User: The target is a bacterial multi-ubiquitin domain-containing protein.

Target sequence: MAVEKDIEVEVWVNDKPVVLRGVRQTGASIKQAAITEGVRIDEDFVLSIELGGGRTKLVGDDDEVVVRAGERFLAIENDDNS

Starting antibody Fv, numbered sequentially along each chain: VH: EVQLQQSGPELVKPGASVKMSCKASGYTFTGFVIHWVKQKPGQGLEWIGYILIVNGETKYNEKFKGKATLTSDKSSSTAYMELSSLTSEDSAVYYCARGLLMVYWGQGTLVTVSA VL: DIVMTQSPATLSVTPGDRVSLSCRASQSISDYLHWYRQKSHESPRLLIKYADQLMSGIPSRFSGSGSGSDFTLSINSVEPEDVGVYYCQNSYNDRYTFGSGTKLEIK

A model of the two together, with the target as the first chain:
């Protein structure tokens, strides 16, 4: 049985594949993995997970998520200038 | 080390079916898709489809719907492709590749369809 | 389906030449364009992902450019080991199509 950190799963972030090490992630760790793999986002983007049927759910930086291969995340620029 | 080991060459008659295998090692098999790609002798690459191992979902190039069937066996870390109703147009090398970016490839399986 | 058109079909060059390989998509694919090289009797190898991102272990003489529908792979000083067939590949909208290939050979 592999140690949890040795388990690799592939997900999408902004329609680009991102390999995550371990199934237990946070919004911050998913964004960091995406940045490392060349997705054009930064740590301040707002992350959500697609739930099907056009629905999404926000994933905060400290929110814990158990990921599965093939899940789709969307990271959108935070435009809070005020 | 990520490895994809494909089954050996097949010599088959028109109208028959063939099932080839792609055995994965060195990574979490259920964490990725496996693509299948066709290459006729001296010709380019043609995407057939992929299988998402974790749940068995497949996506096919429309050209290969009804021709190719993708399956897998999690317990043996093996992906399979079956080709049906073989014709000479199916004579090719068939590759499996891991991951949506197709970074890791098998060595290919040669299928020769001959009367 | 998105058609990927590569040109030229064959390039015959001298070591040290700068070369450019063209790939055109039949519709915009943003940056979802990847380049592979296949040497004789070998499986394809991914060189560049997302138009311009060089894969680890690929020499810096390789580069990619373009977005939308027109893409270029460049080799700024060809070496004999660069011989092979180069394929562009679209992955837009979870669909996968390869170009017809450009054969690079040394005179």

Advisor: All structures and effects described here are computed predictions, with no binding measurements behind them.

User: VH L52, in CDR-H2, rests against the target's A69 and G70. What happens to binding when the antibody carries L52Q?

Advisor: Binding probably improves, so this mutant becomes the template for further mutations. Q52 stays against A69, while VH T28 and V54 gain contact with the target's I7 and A69, respectively. A polar side chain may suit this loop better than leucine and let its neighbors settle closer.

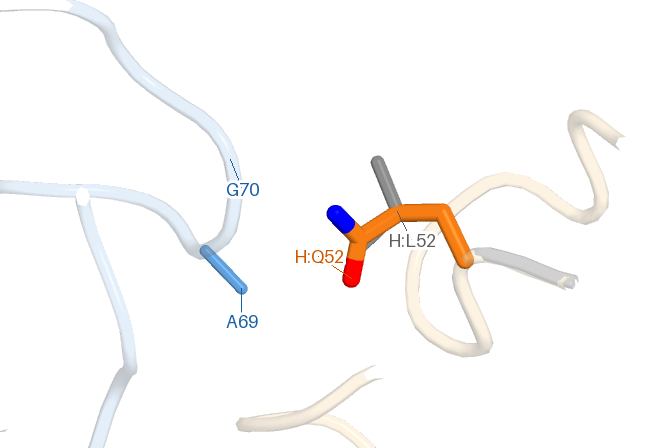
VH L52Q beside the target's A69 and G70, with the old side chain gray, the new one orange and target residues blue. Only one of the repeated predictions is pictured each time, with dashes for its possible hydrogen bonds; some don't hold up in repeat predictions, and the text doesn't count them.

User: VH L100, in CDR-H3, lies against the target's E10, W12 and P17, and its backbone hydrogen-bonds to E10. If we make L100H, do we lose affinity?

Advisor: No, we are predicted to gain it, and H100 joins the template. The contacts are unchanged, so they don't explain the gain. Perhaps a compact, polar ring fits better between the target's rings and its glutamate.

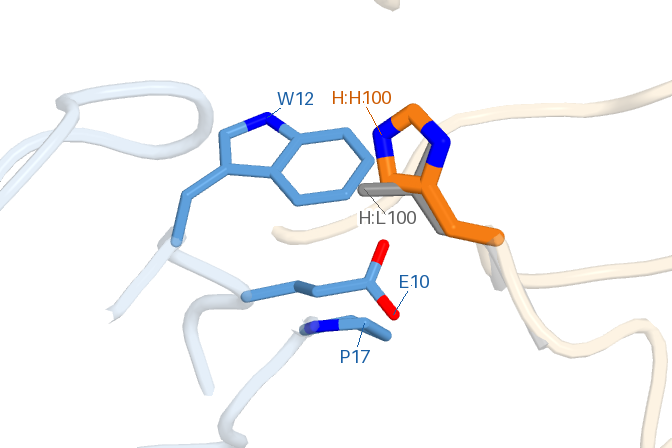
VH L100H with the target's E10, W12 and P17.

User: VL Y96, in CDR-L3, only grazes the target's W12. Would you expect Y96F to help engagement?

Advisor: No, it should hinder engagement severely. F96 makes no lasting target contact, and VL D94 and Q53 stop packing against the target's W12 and G38, respectively. Only a hydroxyl is removed, so that group may help hold the antibody's loops in place.

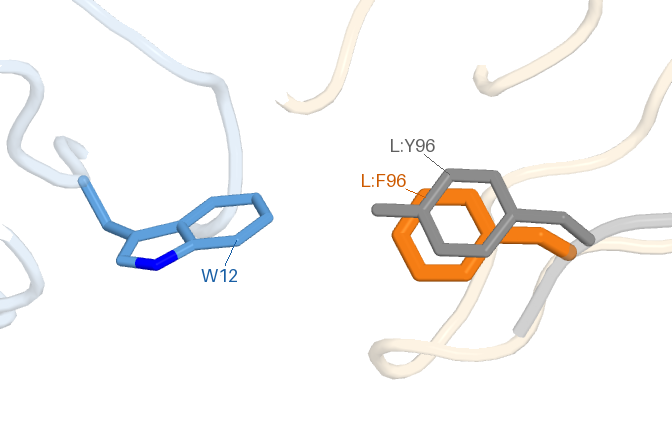
VL Y96F near the target's W12.

User: VH G31, in CDR-H1, forms a backbone-to-backbone hydrogen bond with the target's E10. Does G31W hurt binding?

Advisor: Yes, it is predicted to hurt. W31 keeps that bond and reaches the target's V9, V23, R68 and A69. Despite the added contact, tryptophan may be too bulky to sit comfortably there.

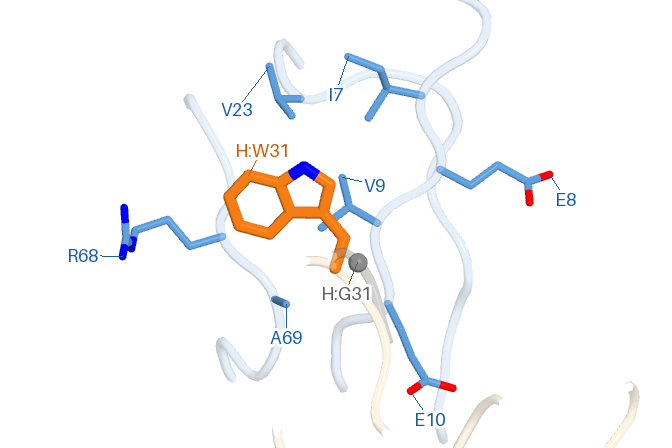
VH G31W among the target's I7, E8, V9, E10, V23, R68 and A69.

User: VH G99, in CDR-H3, just brushes the target's E10. What happens to binding with G99R?

Advisor: It probably deteriorates sharply. R99 forms salt bridges with the target's E10 and E37 and leans on V19, while VH T28 gains contact with E8. These look favorable, but fitting so long a side chain may strain the loop or bury charge at too high a cost.

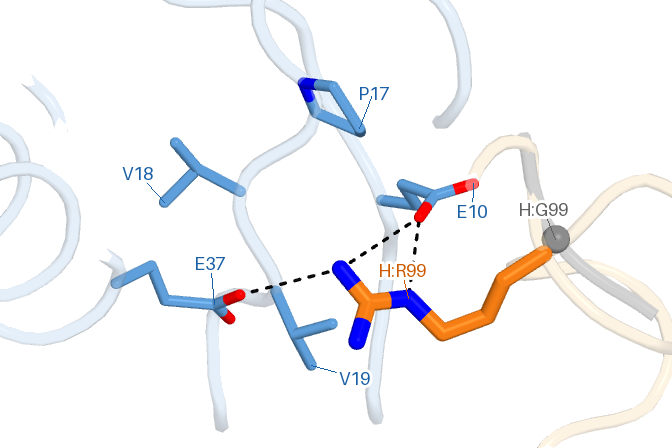
VH G99R with the target's E10, P17, V18, V19 and E37.

User: VH H100 sits against the target's E10, W12 and P17. If we make H100R, do we lose affinity?

Advisor: Yes, predicted affinity falls. R100 keeps those contacts and the backbone bond to E10, but brings a positive charge close to the target's R72. Repulsion is a likely cause.

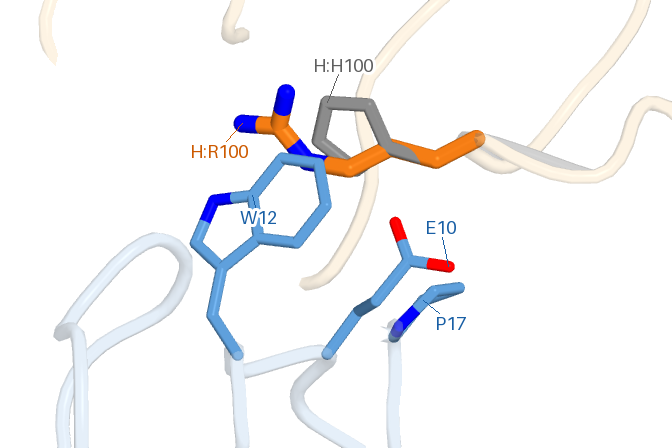
VH H100R against the target's E10, W12 and P17.

User: Back at VH G99, with its light touch on the target's E10, would you expect G99A to help?

Advisor: No, modelled engagement seems unaffected, and the template keeps glycine. A99 likewise only skims E10, and VL Q53 loses its packing against the target's G38. There appears to be room for a methyl group, though no benefit from it.

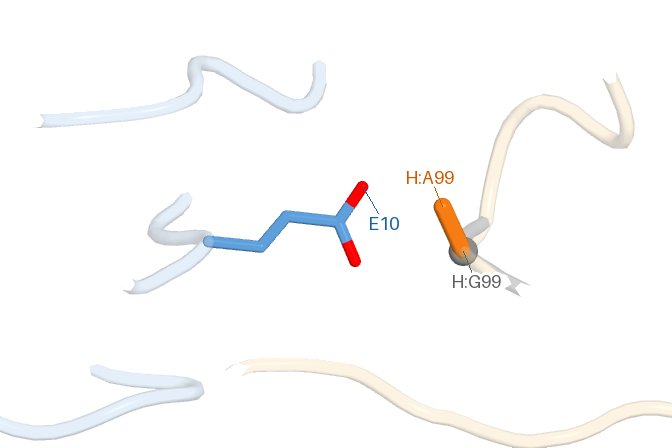
VH G99A near the target's E10.

User: VH R98, in CDR-H3, makes marginal contact with the target's E8. Does R98K hurt binding?

Advisor: No, predicted binding is essentially unchanged, so R98 stays. K98 has no persistent target contact, while VH T28 comes to rest on E8. The charge is conserved, and the lost contact probably matters little.

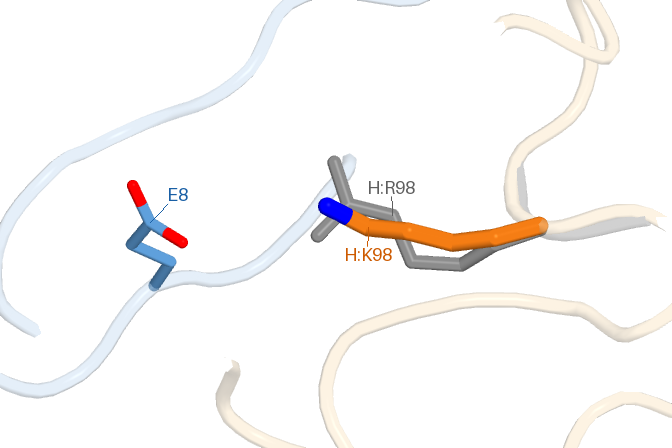
VH R98K near the target's E8.

User: VL Y32, in CDR-L1, hydrogen-bonds to the backbone of the target's N14 and lies along D15 and K16. What happens with Y32D?

Advisor: Binding probably stays level, and Y32 is retained. D32 trades those contacts for a salt bridge with K16, which may roughly make up for them.

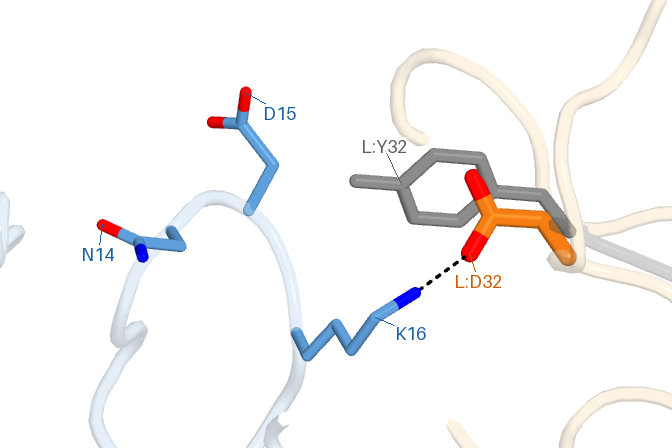
VL Y32D with the target's N14, D15 and K16.

User: VH T28, in CDR-H1, hydrogen-bonds to the backbone of the target's E8. If we make T28K, do we lose affinity?

Advisor: No, affinity is expected to hold, and the template is unchanged. K28 gives up the bond and lies against the target's I7. Either that compensates or this position contributes little.

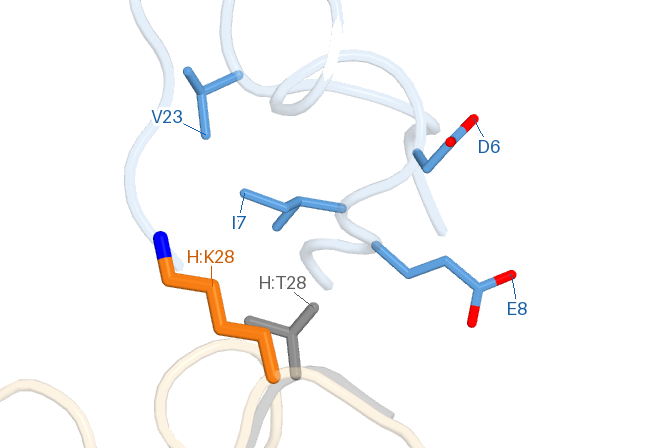
VH T28K beside the target's D6, I7, E8 and V23.

User: VH G31 has its backbone bond to the target's E10, VH V54 touches R68 and A69, and VL Y50, in CDR-L2, touches K16. Would you expect G31H, V54E and Y50R together to help?

Advisor: Yes, they should help, and all three enter the template. H31 keeps the E10 bond, nestles against the target's E8 and V9, and hydrogen-bonds to E8's backbone. E54 forms a salt bridge with R68. R50 stays against K16 and hydrogen-bonds to E37's backbone. VL Y32 also gains a bond to D15's backbone, while VL Q53 loses its packing against G38. Better polar pairing may explain the gain, but no single mutation can be credited.

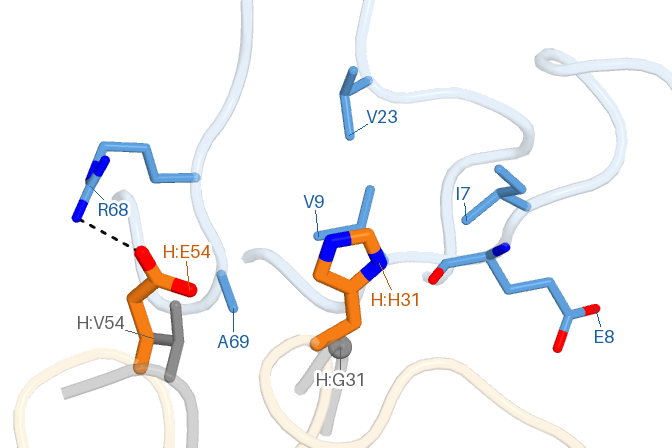
VH G31H and V54E with the target's I7, E8, V9, V23, R68 and A69.

User: VH F32, in CDR-H1, covers the target's E8, E10 and V19. Does F32D hurt binding?

Advisor: Yes, it is predicted to hurt badly, and the mutant has no reliable bound arrangement from which to read contacts. Aspartate presumably removes the ring's packing and places negative charge beside two glutamates.

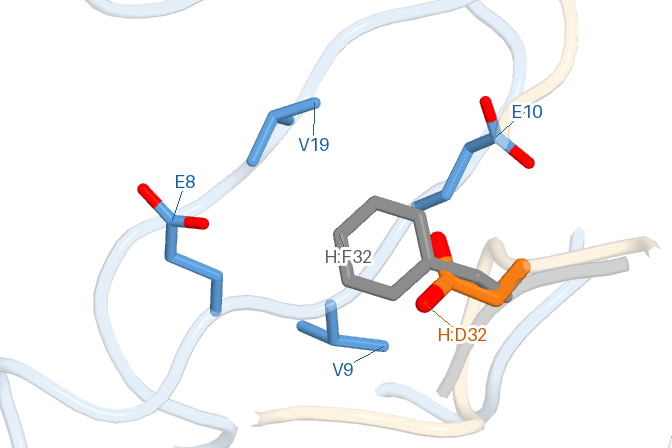
VH F32D, laid onto the template's pose, with the target's E8, V9, E10 and V19.

User: VH Q52 now only skims the target's A69 and G70. What happens with Q52I?

Advisor: Binding probably deteriorates. I52 makes no lasting target contact. VH R98 gains a salt bridge with the target's E8, but VL Y32 loses its bond to N14, and VL D94 loses both its W12 contact and its R72 salt bridge. The branched side chain may shift how the whole Fv sits. Like leucine, it fares worse than glutamine.

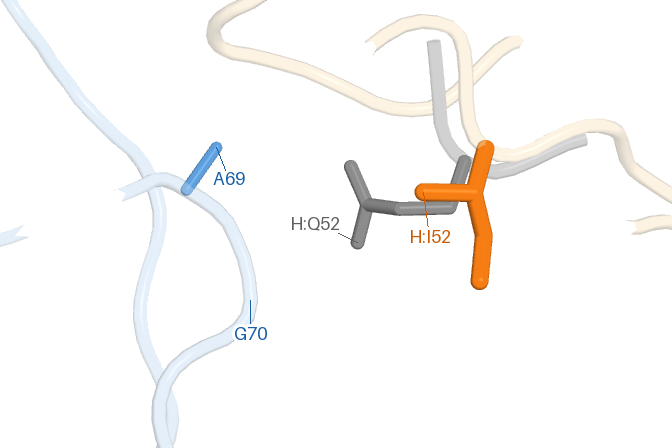
VH Q52I near the target's A69 and G70.

User: VH G99 brushes the target's E10, VH H100 contacts E10, W12 and P17, and VL R50 touches K16 and bonds to E37's backbone. If we make G99A, H100Y and R50L together, do we lose affinity?

Advisor: Yes, predicted affinity falls steeply. A99 still grazes E10, and Y100 keeps histidine's contacts while adding a hydrogen bond to W12. L50 stays against K16 but loses the E37 bond, and VL Y32 loses its bonds to the N14 and D15 backbones. G99A alone was neutral in an earlier template, so suspicion falls on the larger ring or the lost arginine, though their effects can't be separated.

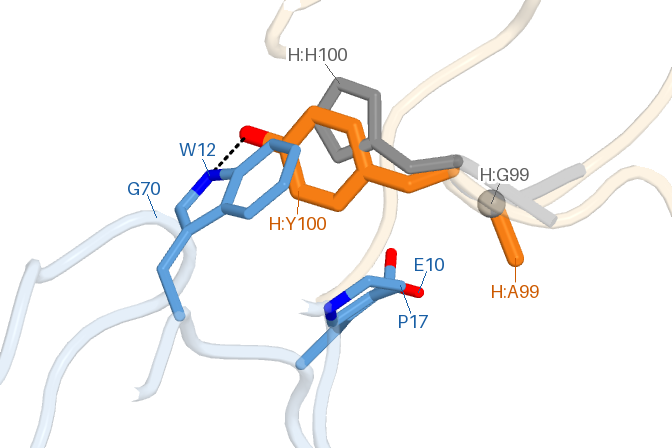
VH H100Y and G99A with the target's E10, W12, P17 and G70.

User: VH T30 lightly touches the target's A69, VH Q52 skims A69 and G70, and VH G99 brushes E10. Would you expect T30L, Q52E and G99R together to help?

Advisor: No, they should hinder engagement greatly, and the prediction yields no trustworthy complex. G99R was already very unfavorable alone and may be enough to explain this, so T30L and Q52E can't be judged individually.

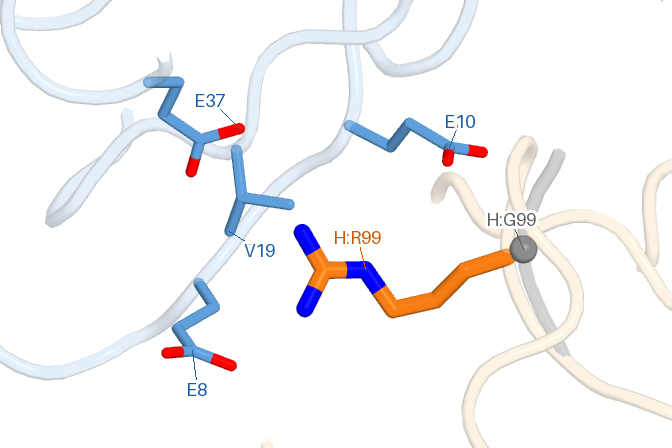
VH G99R, laid onto the template's pose, with the target's E8, E10, V19 and E37.

User: Which design comes out best overall?

Advisor: The template carrying VH G31H, L52Q, V54E and L100H with VL Y50R. It is predicted to bind far better than the starting antibody, and its interface is modelled with confidence.

Final sequence: VH: EVQLQQSGPELVKPGASVKMSCKASGYTFTHFVIHWVKQKPGQGLEWIGYIQIENGETKYNEKFKGKATLTSDKSSSTAYMELSSLTSEDSAVYYCARGHLMVYWGQGTLVTVSA VL: DIVMTQSPATLSVTPGDRVSLSCRASQSISDYLHWYRQKSHESPRLLIKRADQLMSGIPSRFSGSGSGSDFTLSINSVEPEDVGVYYCQNSYNDRYTFGSGTKLEIK

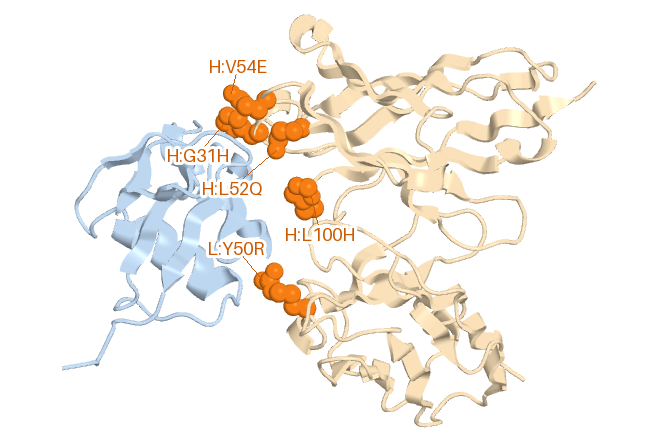
The whole final complex, with the target pale blue, the antibody pale orange and side chains that differ from the start as orange spheres.

User: What does this target want from a binder?

Advisor: The predictions favor an interface centered on the target's E8 to W12 strand and nearby P17 and V19. VH H31 and H100 both bond to E10 through their backbones, VH F32 covers E8, E10 and V19, and VH L101 rests on P17. That suggests keeping an aromatic ring at VH 32, histidine at 100 and a small residue at 99. Glutamine beats leucine and isoleucine at VH 52, and VL 96 favors tyrosine despite its faint contact.

Around this center, acidic residues meet the target's basic ones: VH E54 with R68, VL D31 with K16 and VL D94 with R72. VL Y32 bonds to the backbone at N14 and D15, VL K49 and R50 to that of E37, and VL Q53 to that of G38. VH H31, VH E54 and VL R50 are supported only as a set, while VH 28, VH 98 and VL 32 tolerate the substitutions tried.

The predictions disfavor tryptophan at VH 31, aspartate at VH 32, arginine at VH 99 or 100, and phenylalanine at VL 96. Extra contacts, even salt bridges, seem to help only when the side chain fits the space and the surrounding charge.